The target is a helix-turn-helix domain-containing protein from Streptomyces. An antibody Fv is modelled against a largely helical site on it, where charged and polar side chains flank a small nonpolar patch and a short loop. All structures and binding outcomes described here come from computation, not measurement.

Target sequence: MLRDDPEIIKKRRELGERIGDLRAAAHHTQDSLCNATGISRSQLQRIEAGEADIRYSELLAIASAVNAEVSALGIIWPPTAR

Starting antibody: VH: QVQLQQSDAELVKPGASVKISCKASGYTYTDDETHWAKQKPEQGLEWIGYINPDNGETKYNEKFKGKATLTADKSSSTAYMQLNSLTSEDSAVYFCKRLEPDHWGQGTTLTVSS VL: DIQMTQSPASLSVSVGETVTITCRASENIEELVAWYQQKQGKSPQLLVYALSNLVDGVPSRFSGSGSGTQYSLKINSLQSEDFGSYYCQHVDRSTITFGGGTRLEIK

Computed backbone of the complex, before any changes:
């Protein structure tokens, strides 16, 4: 039921897109981010596609590898707050 | 040594299609994305899209949906961009590049002329 | 869509001068800015990524800065090899946008 919630699906896709953008902006390929985080390539691809519920440990590892605050990986504030 | 070798310049008529190739060497092709960009004379760069040869994923700039089709051949480590329904607005230099390290192909000049 | 407005469009300067090129985004792009250099007849090359990180081998006279909607590339003590075109770039929602470019010419 929770996995089928349209709002949850939308948020997972938004997070996955954000992760992909931060990874690319940090000049990480999926391969190099996997090497830096210990996340498998298939899992990272599912995360970026919004097809996986990301674990907190995975979120922290990605944020560290792309030198970003955890808040940058979520939709926390309106654009003008930054 | 990493190299992205693009196909030769093309001179084509309006309404035709063209397929530009980008052959990668010096790295594991499926480890990186291939991006494509357009540069018109005396104008800036426009991003067209990318393809991930590992899983076939593509993303396109909305402006180029329907115009460009990106494919990859893992066995030859070659990316392709097909451009359809050509007009004079498609005359440009087209580049391929990998994401990281920053390596670009040499560019392919497309001239669409009647 | 986010738009990147780059200024100036062109600039004539002498070797040894300090140059600042600016890029204004239509909305906050959260410092996700890169800068590319393109010499005449050549492919673009990345200089700076993620706001201020220099690519290996890029001279320290290049620096990127900014926040919100305003970003800059600064070139201290311009050298003869620095002439060419410069582009800012950002990534958002898996799409990439370039600025219109700045042509840096010999005075």
């Amino acid at each position: 039921m929770l996995r089928d919630d349209p709002e949850i699906i939308k948020k997972r896709r938004e997070l996955g897109e954000r992760i992909g953008d931060l990874r690319a902006a940090a000049h990480h390929t999926q391969d190099s981010l996997c090497n830096a985080t210990g996340i498998s390539r298939s899992q990272l691809q599912r995360i970026e596609a919004g097809e996986a519920d990301i674990r907190y440990s995975e979120l922290l590892a990605i944020a560290s590898a792309v030198n970003a605050e955890v808040s940058a990986l979520g939709i926390i504030w309106p654009p003008t707050a930054r | 040594q990493v190299q992205l070798q693009q196909s030769d310049a093309e001179l084509v008529k309006p309404g035709a299609s063209v397929k530009i190739s980008c052959k990668a060497s010096g790295y594991t092709y499926t480890d990186d994305e291939t991006h494509w960009a357009k540069q018109k004379p005396e104008q800036g760069l426009e991003w067209i899209g990318y393809i991930n040869p590992d899983n076939g994923e593509t993303k396109y700039n909305e402006k180029f949906k329907g115009k460009a089709t990106l494919t990859a051949d893992k066995s030859s480590s070659t990316a392709y961009m097909q451009l359809n329904s050509l007009t004079s607005e498609d005359s440009a230099v087209y580049f391929c590049k990998r994401l990281e390290p920053d390596h670009w192909g040499q560019g392919t000049t497309l001239t669409v002329s009647s | 869509d986010i738009q990147m407005t780059q200024s100036p469009a062109s600039l004539s300067v002498s070797v040894g001068e300090t140059v600042t090129i600016t890029c204004r985004a239509s909305e906050n792009i959260e410092e996700l800015v890169a800068w590319y250099q393109q010499k005449q007849g050549k492919s673009p090359q990345l200089l700076v990524y993620a706001l201020s990180n220099l690519v290996d081998g890029v001279p320290s006279r290049f620096s990127g800065s900014g926040s919100g909607t305003q970003y800059s590339l600064k070139i201290n003590s311009l050298q003869s090899e620095d002439f060419g075109s410069y582009y800012c770039q950002h990534v958002d929602r898996s799409t990439i946008t370039f600025g219109g470019g700045t042509r840096l010419e010999i005075k």

HC and LC mark the antibody's heavy and light chains, and residues are numbered sequentially along each chain, not by an antibody scheme. At the start, the HC meets target R23 and R41 with acidic side chains, the LC lies along the helix carrying target R18, D21, L22 and A25, and both chains reach target H27 in the loop.

The first design combines HC T34I, HC D54E and LC L51A, and predicted binding is greatly reduced. HC D54 forms a salt bridge with target R41 and a hydrogen bond with target Q45, while the other two positions make no steady contact. Glutamate keeps the charge but may overshoot these partners. The variant cannot be placed reliably on the target, however, and any of the substitutions could be responsible.

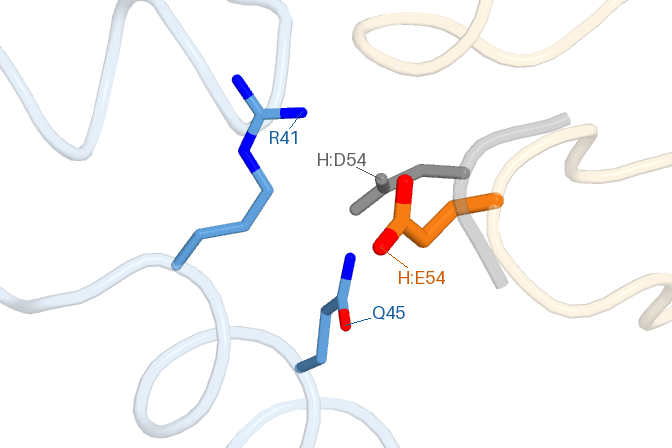
HC D54E overlaid on the earlier pose, with the old side chain gray, the new one orange and target R41 and Q45 blue. Only one of the repeated predictions is pictured each time, with dashes for its possible hydrogen bonds; the discussion ignores those that don't recur across predictions.

LC E30Q, made alone on the starting antibody, is expected to hurt. The glutamate forms a salt bridge with target R18, and with glutamine no dependable binding mode emerges. A neutral amide of similar size probably gives up the attraction while offering nothing in exchange.

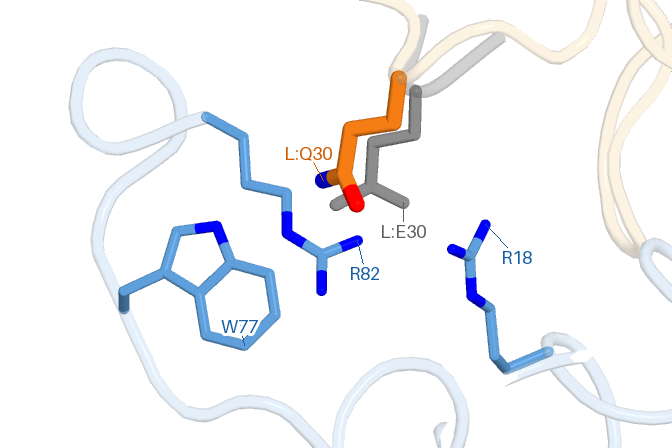
LC E30Q overlaid on the earlier pose, with target R18, W77 and R82.

With HC D31G, HC D54M and LC D92N together, predicted binding falls sharply. The design removes acids lying close to target D31 and D21, but it also removes both salt bridges to target R41, made by HC D31 and D54. That loss may outweigh any relief from repulsion, though the new complex is too uncertain to tell.

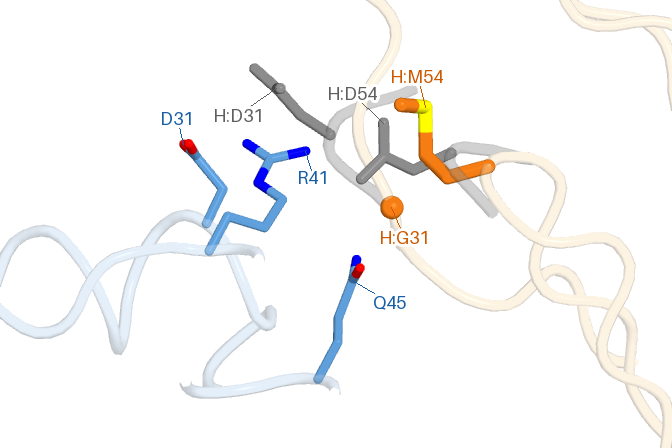
HC D31G and D54M overlaid on the earlier pose, with target D31, R41 and Q45.

The set HC D31E, E33L and E100M is expected to hurt badly. The original residues pair with target R41, pair with target R23 and hydrogen-bond to target H27, respectively. The variant finds no convincing position, plausibly because leucine and methionine cannot supply the polar interactions of the glutamates they replace.

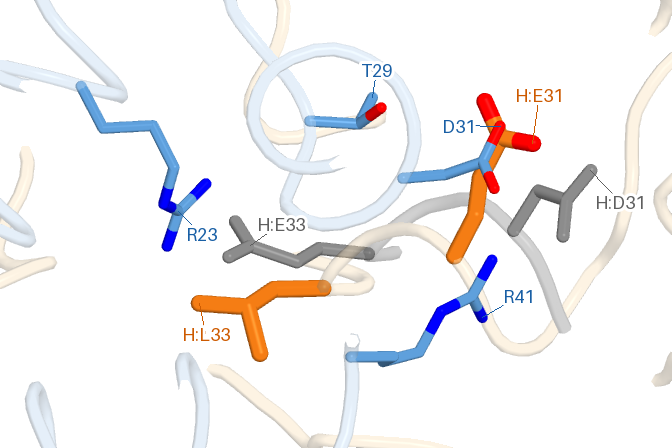
HC D31E and E33L overlaid on the earlier pose, with target R23, T29, D31 and R41.

HC L99T alone greatly reduces predicted binding. This CDR-H3 leucine rests against target A24 while its backbone hydrogen-bonds to target H27. Threonine is shorter, more polar and branched near the backbone, so it may cover the alanine poorly. Its own contacts cannot be read with confidence.

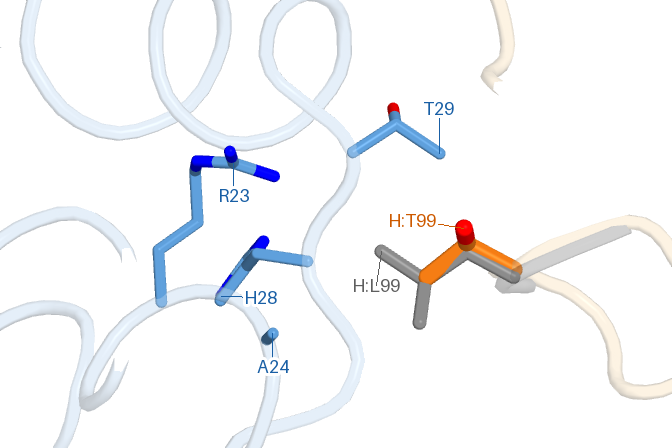
HC L99T overlaid on the earlier pose, with target R23, A24, H28 and T29.

Next comes LC D92H, and predicted binding is greatly improved. The CDR-L3 aspartate sits near target D21, putting two negative charges together, whereas histidine only grazes that residue. Less repulsion may contribute, as may the size and shape of the ring, but no strong new contact from the histidine explains the gain. This becomes the best design so far, and LC H92 is carried forward.

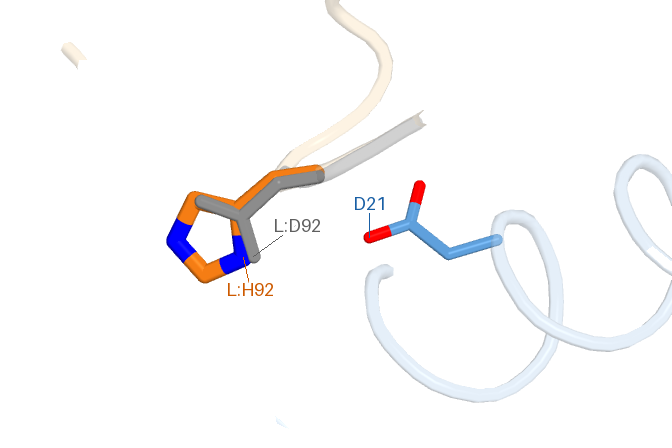
LC D92H beside target D21.

Adding HC D32E, HC P101E and LC L32F reduces predicted binding by a wide margin. HC D32 lies against target T29, LC L32 covers target L22 and A25, and HC P101 has no stable contact. Larger side chains could crowd the interface, or losing proline could loosen CDR-H3. The causes cannot be separated, and the variant has no trustworthy pose.

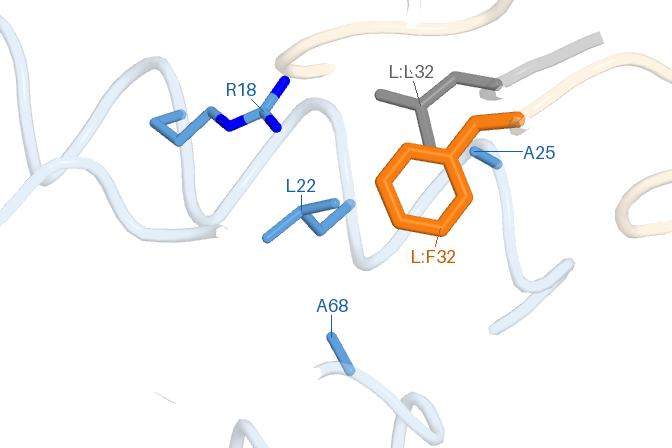
LC L32F with target R18, L22, A25 and A68.

HC N55H, in CDR-H2, is expected to hurt. Asparagine and histidine both sit against target Q45, so the contacts do not explain the difference. The bulkier ring may simply fit less comfortably.

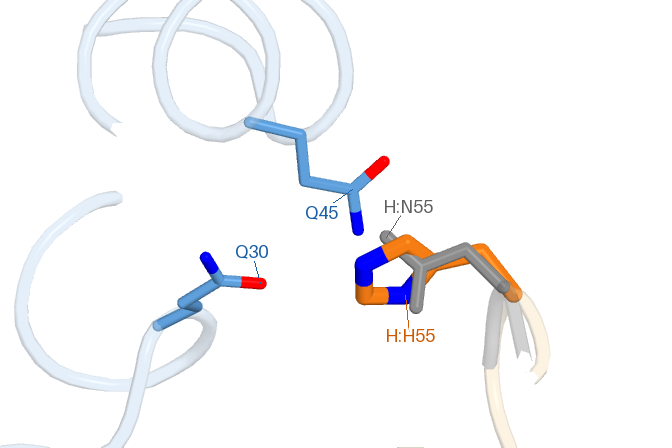
HC N55H with target Q30 and Q45.

A design carrying HC E100D, HC P101E and LC R93K has much weaker predicted binding. In the best design so far, HC E100 leans on target H27, while LC R93 forms a salt bridge with target E17 and a backbone hydrogen bond with target D21. Their replacements keep the charges but alter reach and geometry. That may matter, as may the lost proline, but the new arrangement is unresolved.

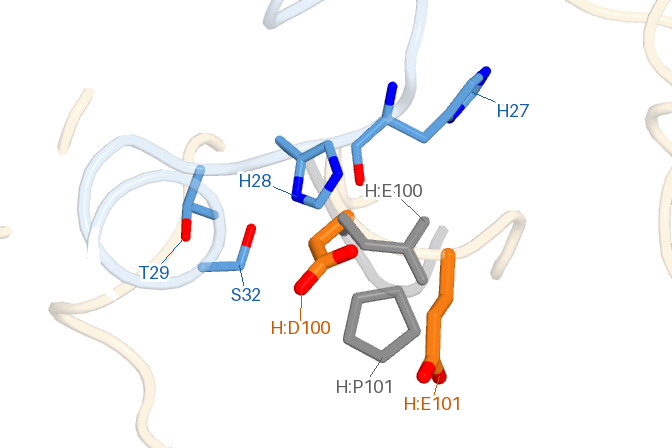
HC E100D and P101E with target H27, H28, T29 and S32.

With HC N55T, predicted binding is reduced. Asparagine nestles against target Q45, which threonine hardly reaches. Together with the histidine result, this suggests that the position suits asparagine's particular length and shape.

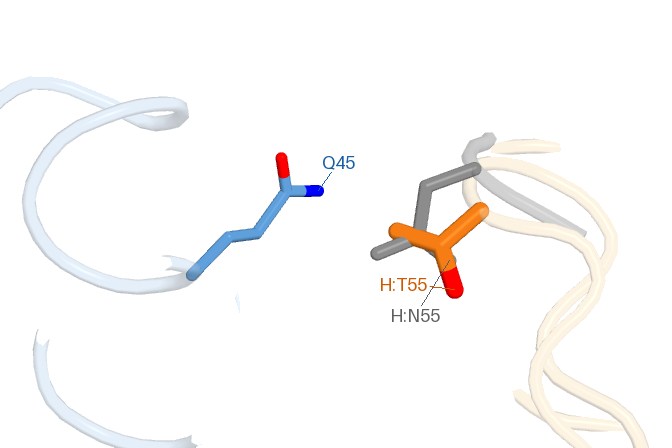
HC N55T beside target Q45.

HC D32E on its own is expected to hurt severely. Aspartate fits against target T29, and with one extra methylene the antibody no longer settles into a clear pose. Since the charge is the same, a tight limit on space or loop geometry seems likely. This substitution could also account for the earlier loss when it came with HC P101E and LC L32F.

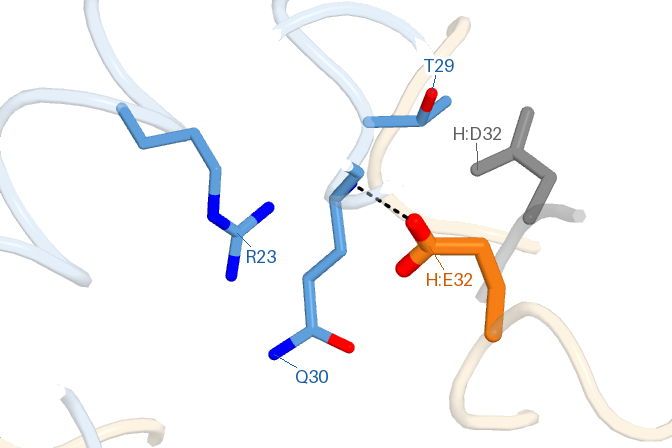
HC D32E with target R23, T29 and Q30.

Combining HC E57R, HC P101E and LC E30F brings a large drop in predicted binding. LC E30 gives up its salt bridge to target R18. Neither HC position touches the target consistently, though both could influence loop shape. With the resulting complex ill defined, no single substitution can be blamed.

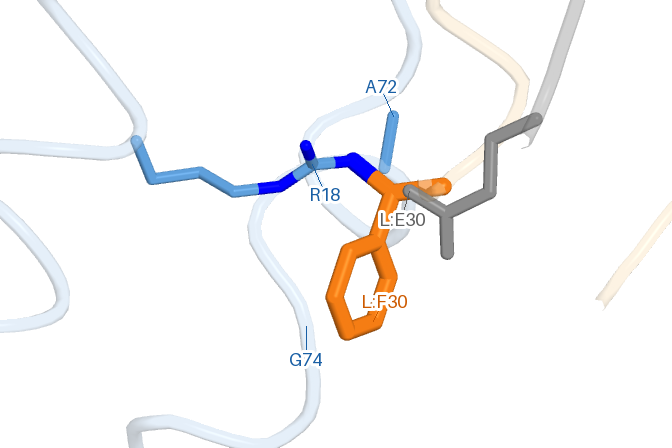
LC E30F with target R18, A72 and G74.

For HC E100T, predicted binding is much reduced. Glutamate rests on target H27. Threonine keeps that contact, hydrogen-bonds to the same residue's backbone and also touches target H28. These contacts do not explain the loss, a reminder that added contacts need not make a better design.

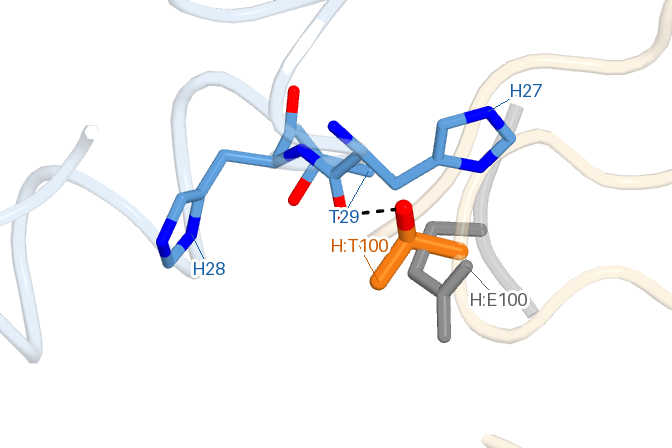
HC E100T with target H27, H28 and T29.

Together, HC D54Y, HC L99F and LC E30K are expected to hurt greatly. The salt bridges from HC D54 to target R41 and from LC E30 to target R18 are removed, and lysine would bring a positive charge toward the latter arginine. Phenylalanine may also be too large for the leucine's place on target A24. These remain inferences, as the variant's placement is unreliable.

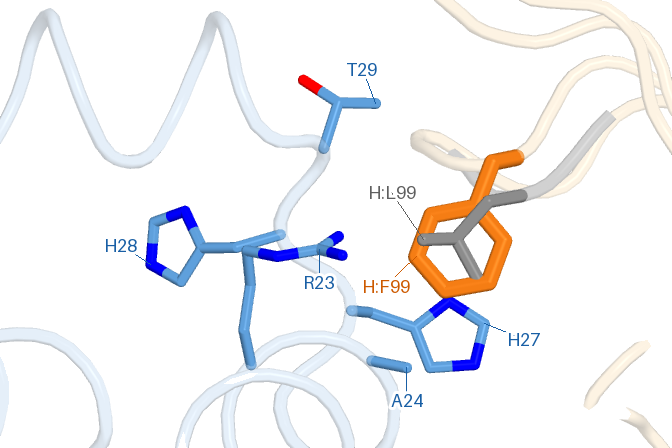
HC L99F with target R23, A24, H27, H28 and T29.

LC H92N leaves predicted binding far below that of the best design so far. Both side chains only brush target D21, so the contacts offer no explanation. Because asparagine also lacks a negative charge, histidine's advantage probably goes beyond avoiding repulsion, perhaps through the ring's effect on CDR-L3.

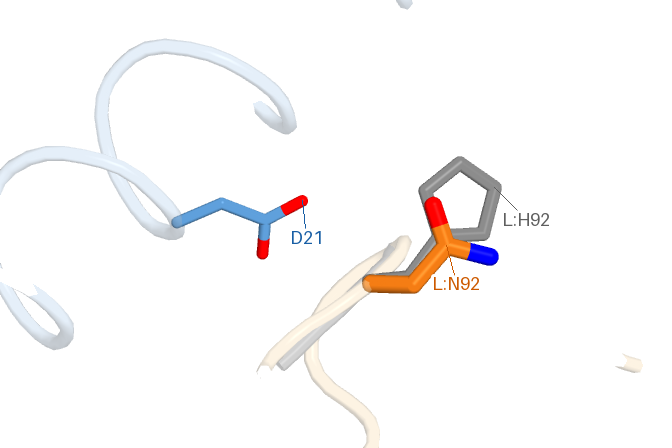
LC H92N beside target D21.

When LC E30F, L32F and H92Y are made together, predicted binding is improved. LC F30 trades the salt bridge with target R18 for packing against target S71 and A72. LC F32 keeps the contacts with target L22 and A25 and extends to target A68. LC Y92 lightly touches target R18 and D21, and the unchanged LC S94 gains a hydrogen bond to target E17.

Aromatic rings can cover the flat surface left by small helical side chains, which may repay the lost salt bridge in a way glutamine cannot. No substitution is isolated here, but both phenylalanines appeared earlier in losing combinations, so a poor group result need not condemn each member. All three are carried forward in the new best design so far.

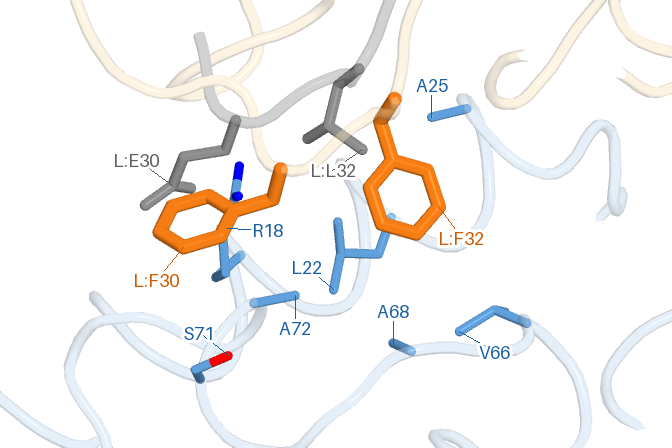
LC L32F and E30F with target R18, L22, A25, A68, S71 and A72.

On this background, HC T30R, HC N52L and LC S94N greatly reduce predicted binding. Each original residue makes hydrogen bonds: HC T30 through a backbone interaction with target R41, HC N52 with target Q30, and LC S94 with target E17 and D21. Arginine may repel target R41, leucine lacks the polar amide, and asparagine may not fit the serine's place. The model yields no credible pose to distinguish these possibilities.

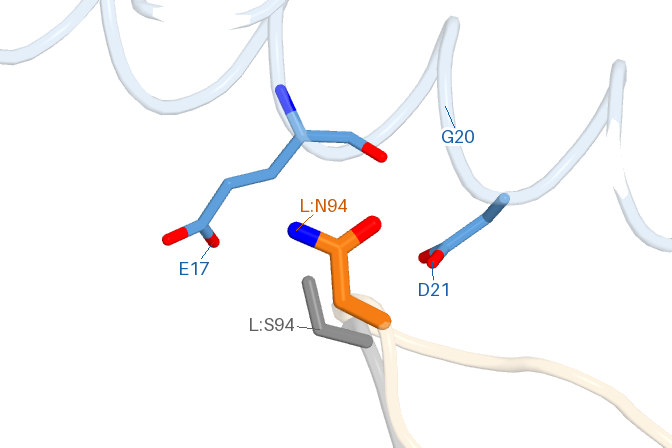
LC S94N with target E17, G20 and D21.

The best design overall differs from the start by LC E30F, L32F and D92Y. Its predicted binding is greatly improved over the starting antibody, and its interface is modelled with moderate confidence.

Final antibody: VH: QVQLQQSDAELVKPGASVKISCKASGYTYTDDETHWAKQKPEQGLEWIGYINPDNGETKYNEKFKGKATLTADKSSSTAYMQLNSLTSEDSAVYFCKRLEPDHWGQGTTLTVSS VL: DIQMTQSPASLSVSVGETVTITCRASENIFEFVAWYQQKQGKSPQLLVYALSNLVDGVPSRFSGSGSGTQYSLKINSLQSEDFGSYYCQHVYRSTITFGGGTRLEIK

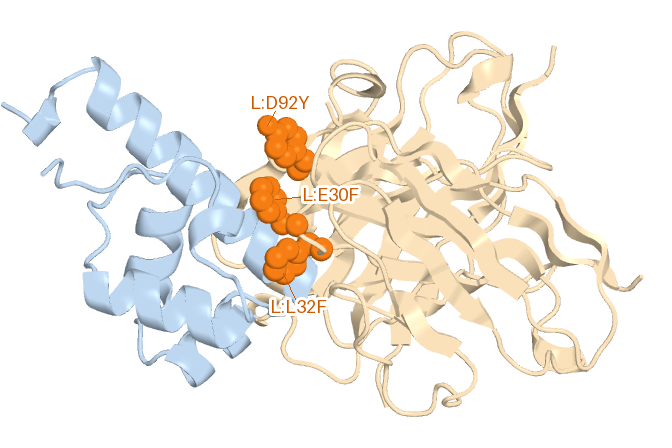
The whole final complex, with the target pale blue, the antibody pale orange and the side chains that differ from the start as orange spheres.

Against this target, the predictions favor a polar, acidic HC surface. Acids at HC 31 and 54 meet target R41, glutamate at HC 33 meets target R23, and asparagine at HC 52 meets target Q30, although these positions were changed only in groups. Single substitutions give more direct support for a short aspartate at HC 32 against target T29, asparagine at HC 55 against target Q45, leucine at HC 99 on target A24 and glutamate at HC 100 beside target H27.

On the LC, the predictions favor a combination of aromatic side chains at 30 and 32, covering target L22, A25, A68, S71 and A72, with a ring such as histidine or tyrosine at 92. LC L46, Y49, V91, R93 and S94 complete the modelled interface along the target from E17 to H27. The predictions argue against aspartate or asparagine at LC 92, against surrendering a salt bridge without gaining packing, and against assuming that a substitution is safe merely because it keeps the charge.